# Designing a minibinder against a bacterial four-helix bundle protein

Target sequence: MQTQNNKKKDIKQRTFEFSLKIIQFISKLPSQKIYWSLGDQLLRSGTGIGANIIEGQGSSSKKEFINFIRIAFKSAKETEYWLKLFKESKLTTNSELDILVQESIEITKILNSSILTLKANNK

Starting binder: SKKKKKKKEEKEKEEIDMFFQFMNLFLQFGSSKNPMGQKVYQTAQQISSELLNGGDSKKIKRKLKKLLRKAKVVEEEEEEEEEEEQ

Every structure and outcome here came from computational prediction, with nothing measured in a laboratory.

## The first helix and its neighbours

When it came to F20R+E75Q, predicted binding got far worse, and the complex could not be modelled reliably. The binder's Phe20 had nestled among target Ile11, Lys12, Ile53, Gln57 and Phe65, while its Glu75 paired with target Lys9. Burying a charged arginine was probably costly, though losing the salt bridge may also have mattered.

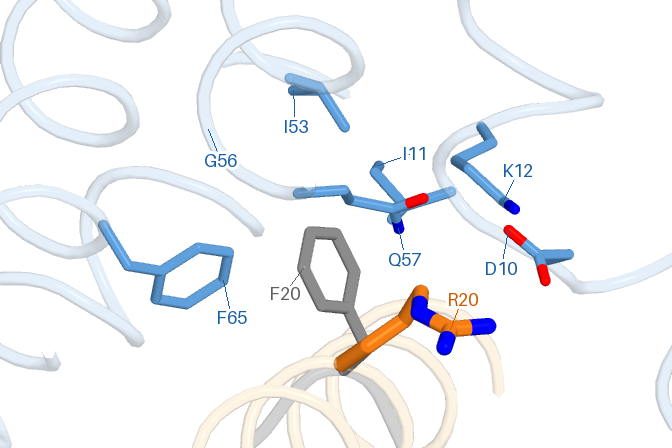
F20R beside target Ile11, Ile53 and Phe65, with the old side chain gray, the new one orange and target residues blue. These views use one predicted model apiece and draw its polar contacts as dashes; the text goes by what most predictions agree on, which may be fewer bonds.

The prediction was that L27A greatly strengthened binding. The binder's leucine had pressed against target Lys8, Lys9, Ile11, Arg14 and Ile110, whereas alanine met only Ile110. Fewer contacts can be better: leucine may have crowded this partly charged patch. This mutant became the working design.

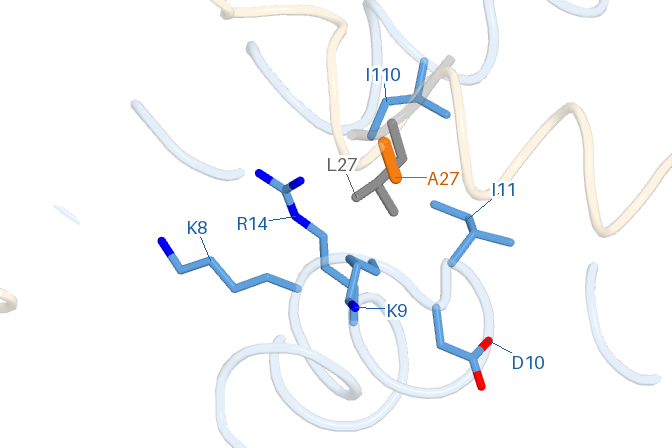
L27A beside target Ile11, Arg14 and Ile110.

Given E15D+S31N+Q46R, the mutant was expected to surpass the working design in binding, and it was carried forward. Binder Asp15 kept the salt bridge to target Lys62 and lay closer against it, and binder Glu12 gained a bridge to the same lysine. In the binder's loop, Asn31 hydrogen-bonded to target Glu106 and Lys109, where serine had reached only Glu106. Position 46 made no lasting contact either way. No single change could be credited.

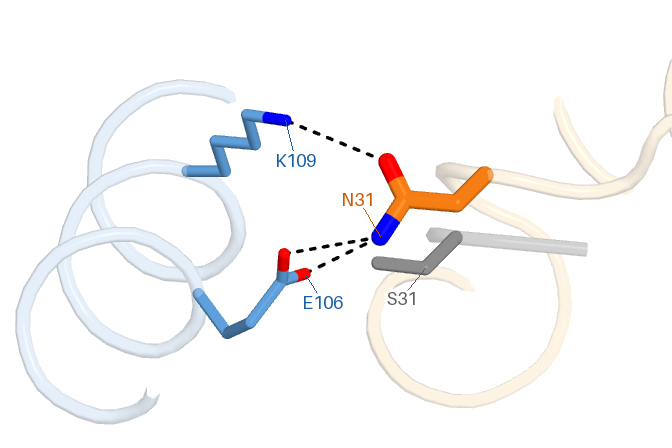
S31N beside target Glu106 and Lys109.

I16L+L51K made predicted binding much weaker, leaving no trustworthy model of the complex. Binder Ile16 had rested on target Ser59, Ser61 and Phe65, and binder Leu51 had grazed target Lys62. Leucine's different branching may have fitted poorly, or the new lysine may have repelled Lys62.

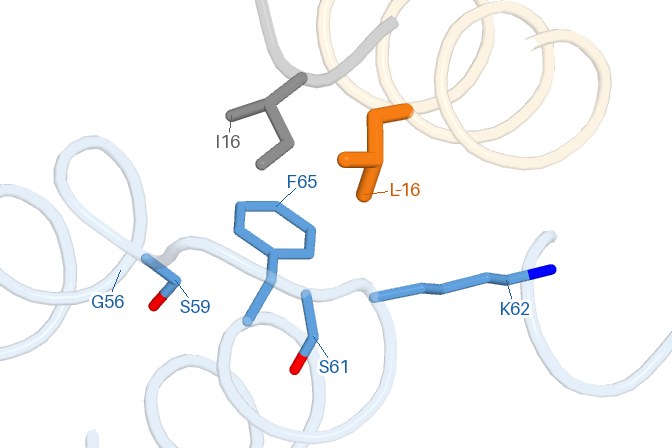
I16L beside target Ser59, Ser61 and Phe65.

## Where the first and second helices meet the target

With Q28E+Q45M, modelled binding improved, and both changes were kept. Binder Gln45 had only brushed target Ser113, but methionine lay across Ser113, Leu116 and Thr117, plausibly covering nonpolar surface that an amide suited less well. Binder position 28 traded a backbone hydrogen bond with target Lys7 for contact with Lys8, and binder Met23 lost touch with target Ser114.

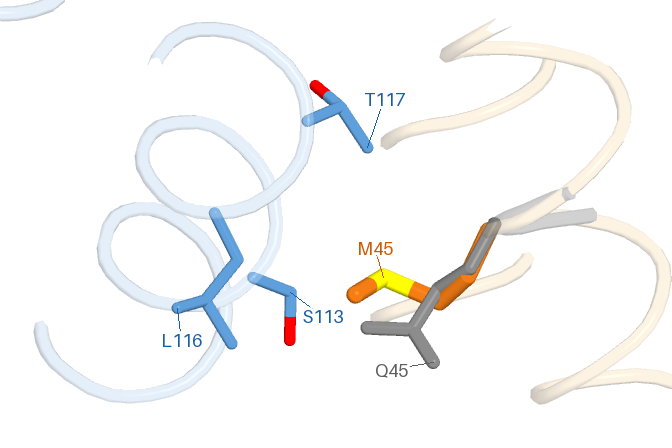
Q45M beside target Ser113, Leu116 and Thr117.

The calculation suggested that L52M left binding about the same. The binder's methionine retained leucine's contacts with target Lys62 and Leu118, reached Phe65, and formed a backbone hydrogen bond with Asn121. Either hydrophobic side chain seemed adequate, and the change was not kept.

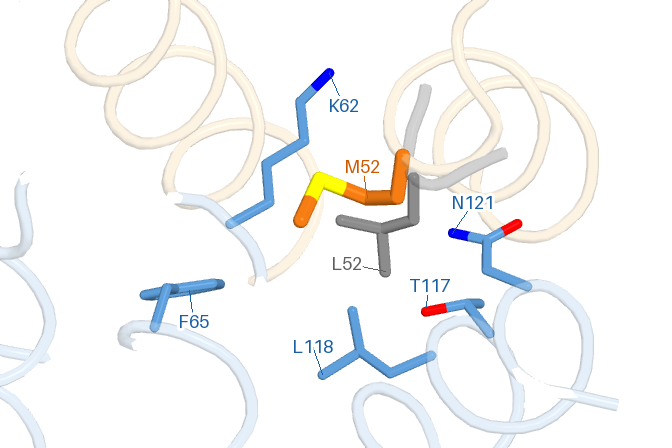
L52M beside target Lys62, Phe65, Leu118 and Asn121.

Given D15W+M23W+A27F+S49E, predicted binding fell far short of the working design. Binder Trp23 added contacts with target Phe65, Leu111 and Ser114, and binder Phe27 reached target Ile11 and Arg14. However, binder positions 12 and 15 lost their salt bridges to target Lys62, binder Glu49 loosened from target Thr117, and the hydrogen bond from binder Asn24 to target Asp10 disappeared. The large rings may have overfilled the interface at the expense of polar pairings.

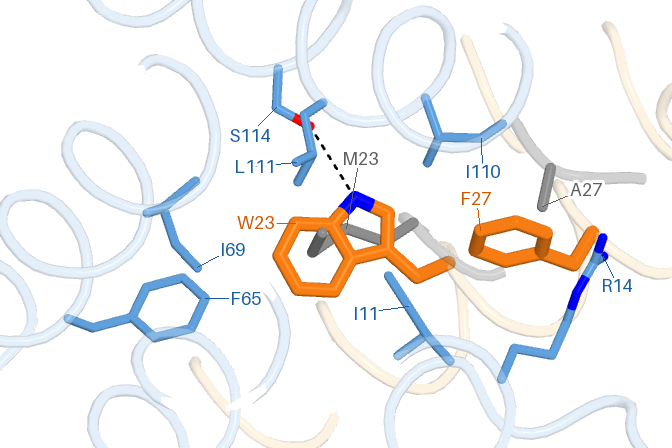
M23W and A27F beside target Ile11, Arg14, Phe65 and Ile110.

I16M+E28K+Y41H+S48E made computed binding far weaker. Binder Met16 kept target Phe65 but lost Ser59, and binder Glu12 lost its side-chain contacts with target Ser61 and Lys62. Binder Lys28 brought positive charge near target Lys7 and Lys8. Binder His41 still hydrogen-bonded to target Ser113 but lacked tyrosine's close fit, while binder Glu48, like the serine before it, only skimmed the target. Several losses could have added up.

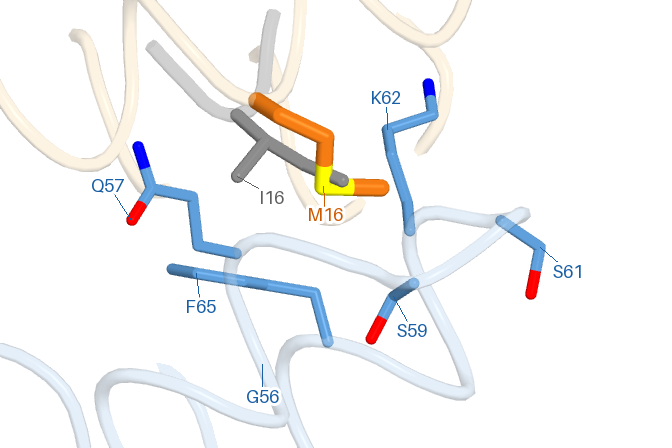
I16M beside target Ser59 and Phe65.

## Polar contacts and the helices around them

For E12D, predicted binding stayed about where it was, and the change was set aside. The binder's shorter aspartate lost the salt bridge to target Lys62, but still touched Ser61 and Lys62 and hydrogen-bonded to the latter's backbone. The bridge seemed dispensable, perhaps because binder Asp15 supplied another.

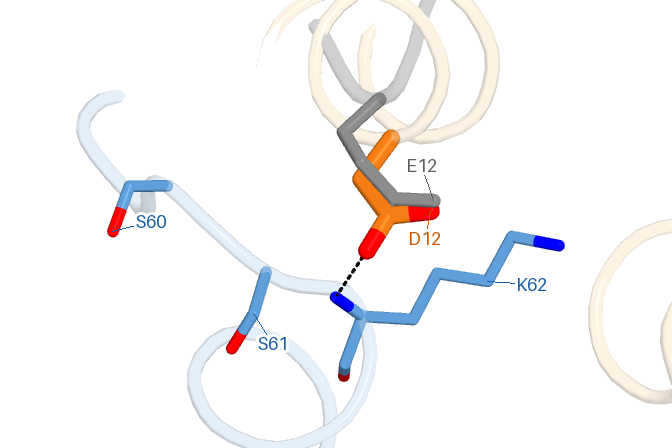
E12D beside target Ser61 and Lys62.

The prediction was that F20H+M45S+E78D+E79K sharply weakened binding, and no dependable arrangement emerged. The binder gave up Phe20's hydrophobic ring, Met45's reach to target Leu116, and Glu79's salt bridge to target Lys8. Its Glu78 had only grazed target Lys7. The first three losses were all plausible causes.

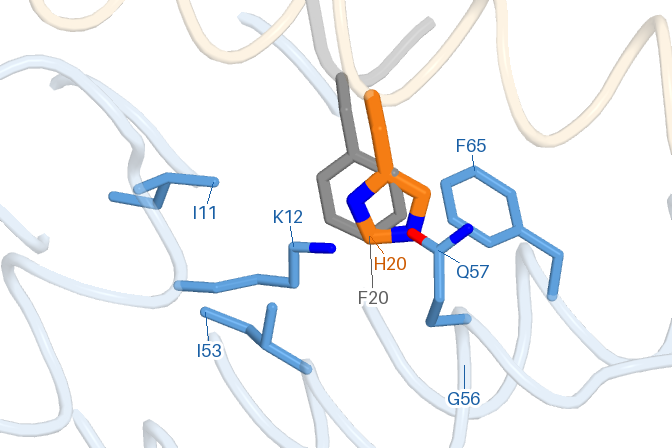
F20H beside target Ile11, Ile53 and Phe65.

Given K61E, the mutant was expected to bind far less well than the working design. Neither residue at this third-helix position of the binder held a contact with the target. Elsewhere, binder Asp15 loosened against target Lys62, and binder Asn24 and Asn31 lost hydrogen bonds to target Asp10 and Lys109, respectively. Direct contacts did not explain this; the charge reversal may have disturbed the binder's own helices.

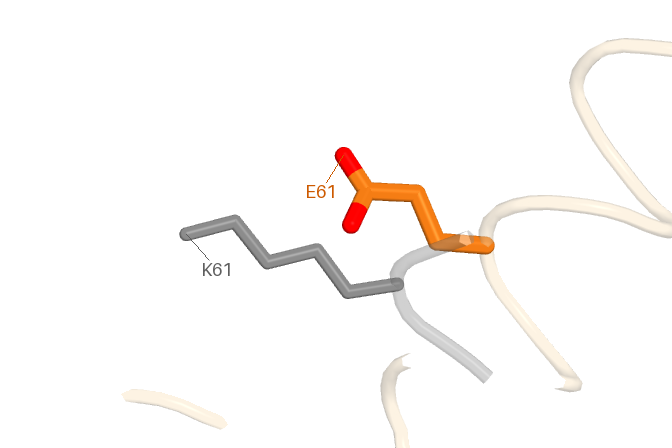
K61E, with no target residue near enough to be drawn.

E12D+P35K+L52M+E76K made predicted binding stronger, and all four changes entered the working design. Binder Asp12 and Met52 made the same contacts as in their single mutants, neither of which had helped. Binder positions 35 and 76 had no persistent target contact before or after. The gain could have come from the combination or from effects within the binder, such as removing a helix proline, but the contacts did not settle it.

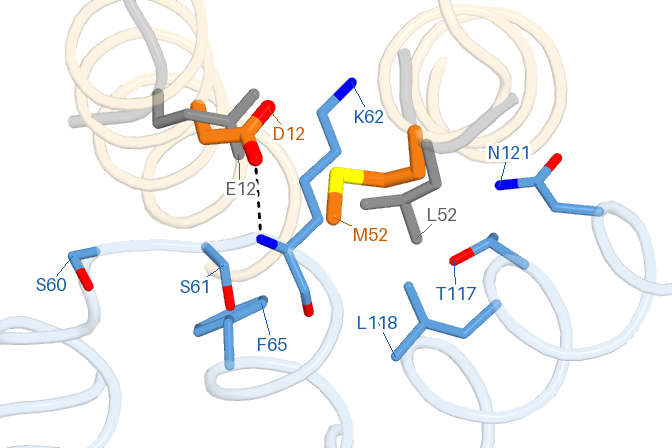
L52M and E12D beside target Ser61, Lys62, Phe65 and Leu118.

## The target's lysine-rich end

When it came to E28Q, modelled binding held roughly steady, and the working design retained glutamate. Both binder residues now made a backbone-to-backbone hydrogen bond with target Lys7, which needs no side-chain charge. This suggested that Q28E had contributed little earlier.

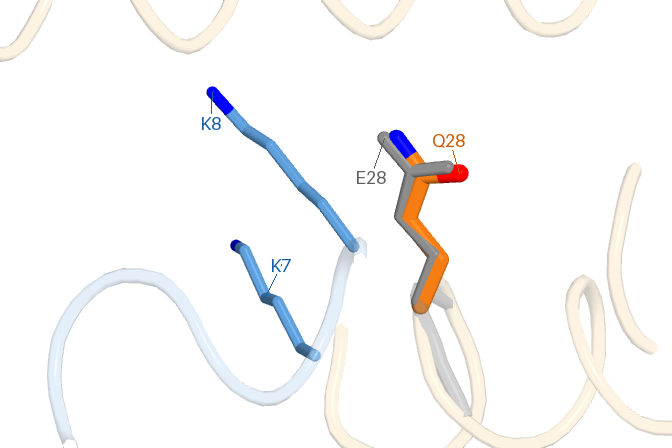
E28Q beside target Lys7 and Lys8.

The calculation indicated that E75L weakened binding. Binder Glu75 had by now formed a salt bridge with target Lys8, and leucine found no stable contact. Binder Glu79 also lost its bridge to Lys8, and binder Asn24 its hydrogen bond to target Asp10. An acid here apparently helped hold the target's lysine-rich segment.

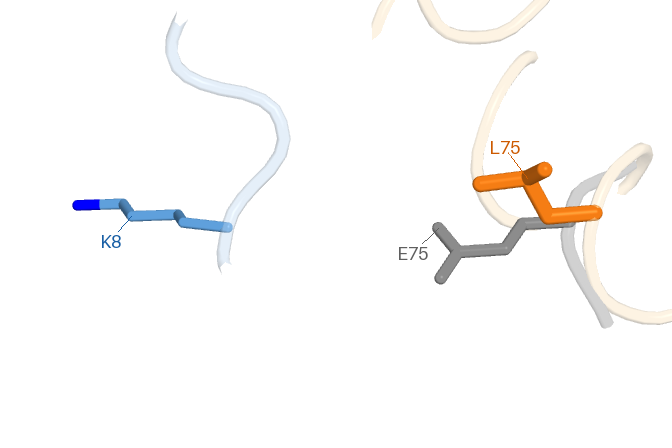
E75L beside target Lys8.

## The hydrophobic face and its borders

Given K13Q+I16E+F20A, predicted binding fell far below the working design, with no credible placement on the target. Binder Lys13 had touched target Ser60, while binder Ile16 and Phe20 both covered target Phe65. An acid and a methyl group probably left that ring poorly enclosed.

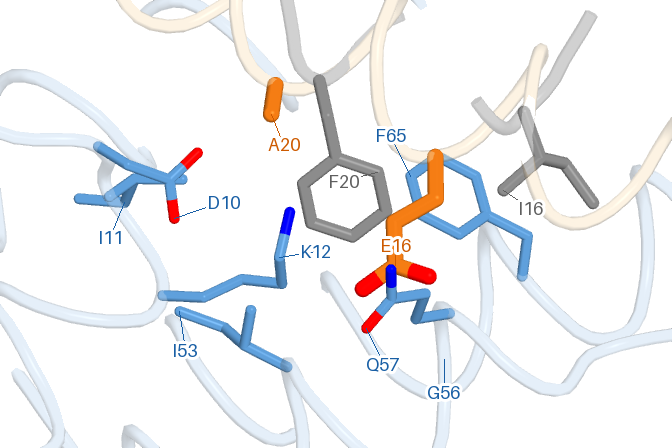
I16E and F20A, overlaid on the earlier design's pose, beside target Ile11, Ile53 and Phe65.

F19E+L51F made computed binding much weaker. Binder Phe19 had lain against target Phe65, Ser114 and Leu118. Glutamate kept Phe65 and hydrogen-bonded to Ser114, but lost Leu118, and the new bond probably could not repay burying a charge. Binder position 51 also lost its backbone hydrogen bond to target Lys62, and binder Asn24 let go of target Asp10.

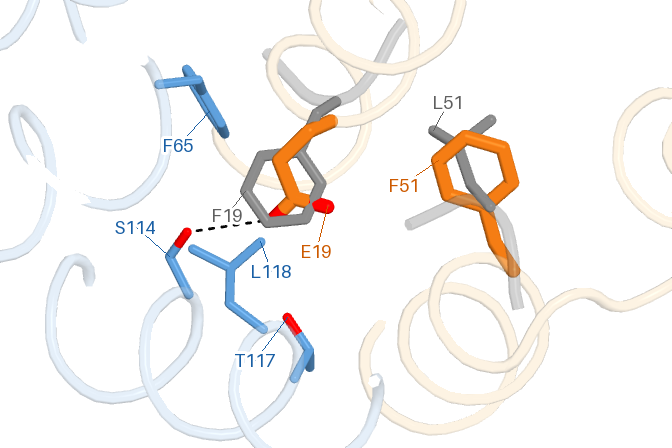
F19E and L51F beside target Phe65, Ser114 and Leu118.

With M45Q, predicted binding got worse. The binder's restored glutamine lost target Leu116 and merely skimmed Ser113 and Thr117, and the hydrogen bond between binder Asn24 and target Asp10 again vanished. This isolated reversal supported methionine as the useful half of Q28E+Q45M.

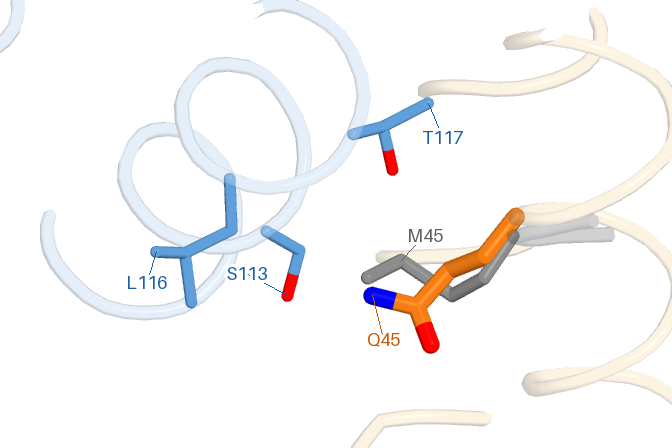
M45Q beside target Ser113, Leu116 and Thr117.

The prediction was that K13N+D17L+A27D+G54Y weakened binding severely, with no convincing complex. Binder Ala27 had sat against target Ile110, a poor partner for a charged aspartate. Binder Lys13 had touched target Ser60, while binder Asp17 and Gly54 had only brushed target Gln57 and Lys62, respectively. Replacing a loop glycine might also have strained the fold.

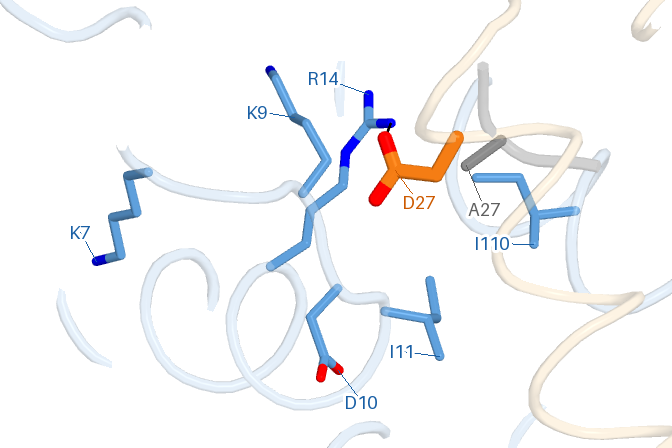
A27D beside target Ile11, Arg14 and Ile110.

## What the target wants from a binder

The best design carried E12D+E15D+L27A+Q28E+S31N+P35K+Q45M+Q46R+L52M+E76K. Its interface was modelled with confidence, and its predicted binding far exceeded that of the start.

Final binder: SKKKKKKKEEKDKEDIDMFFQFMNLFAEFGNSKNKMGQKVYQTAMRISSELMNGGDSKKIKRKLKKLLRKAKVVEKEEEEEEEEEQ

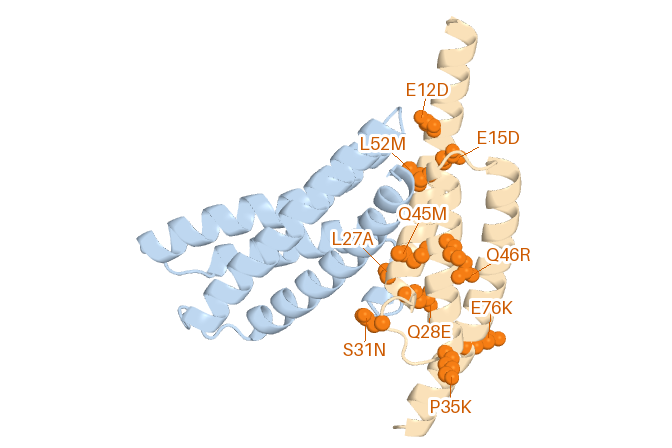
The whole final complex, with the target pale blue, the binder pale orange and side chains that differ from the start as orange spheres.

The predictions favored a hydrophobic centre, with binder Ile16, Phe19 and Phe20 gathered around target Phe65, and leucine or methionine at binder position 52 against target Leu118. Every mutant altering 16, 19 or 20 fared far worse, though always alongside other changes. Single changes gave firmer evidence for small alanine at binder position 27, facing target Ile110, and methionine at 45, across target Leu116 and Thr117.

At the edges, the predictions favored acids at binder positions 15, for target Lys62, and 75 and 79, for target Lys8. Binder Asn24, Asn31 and Tyr41 supplied hydrogen bonds to target Asp10, Glu106 and Lys109, and Ser113, respectively. The bond to Asp10 disappeared in several mutants predicted to bind less well. Binder position 12 accepted either acid, and 28 either glutamate or glutamine.

The predictions argued against charges in the hydrophobic centre, bulk at binder position 27, removing the acid at 75, and reversing the charge of binder Lys61, even though it did not touch the target.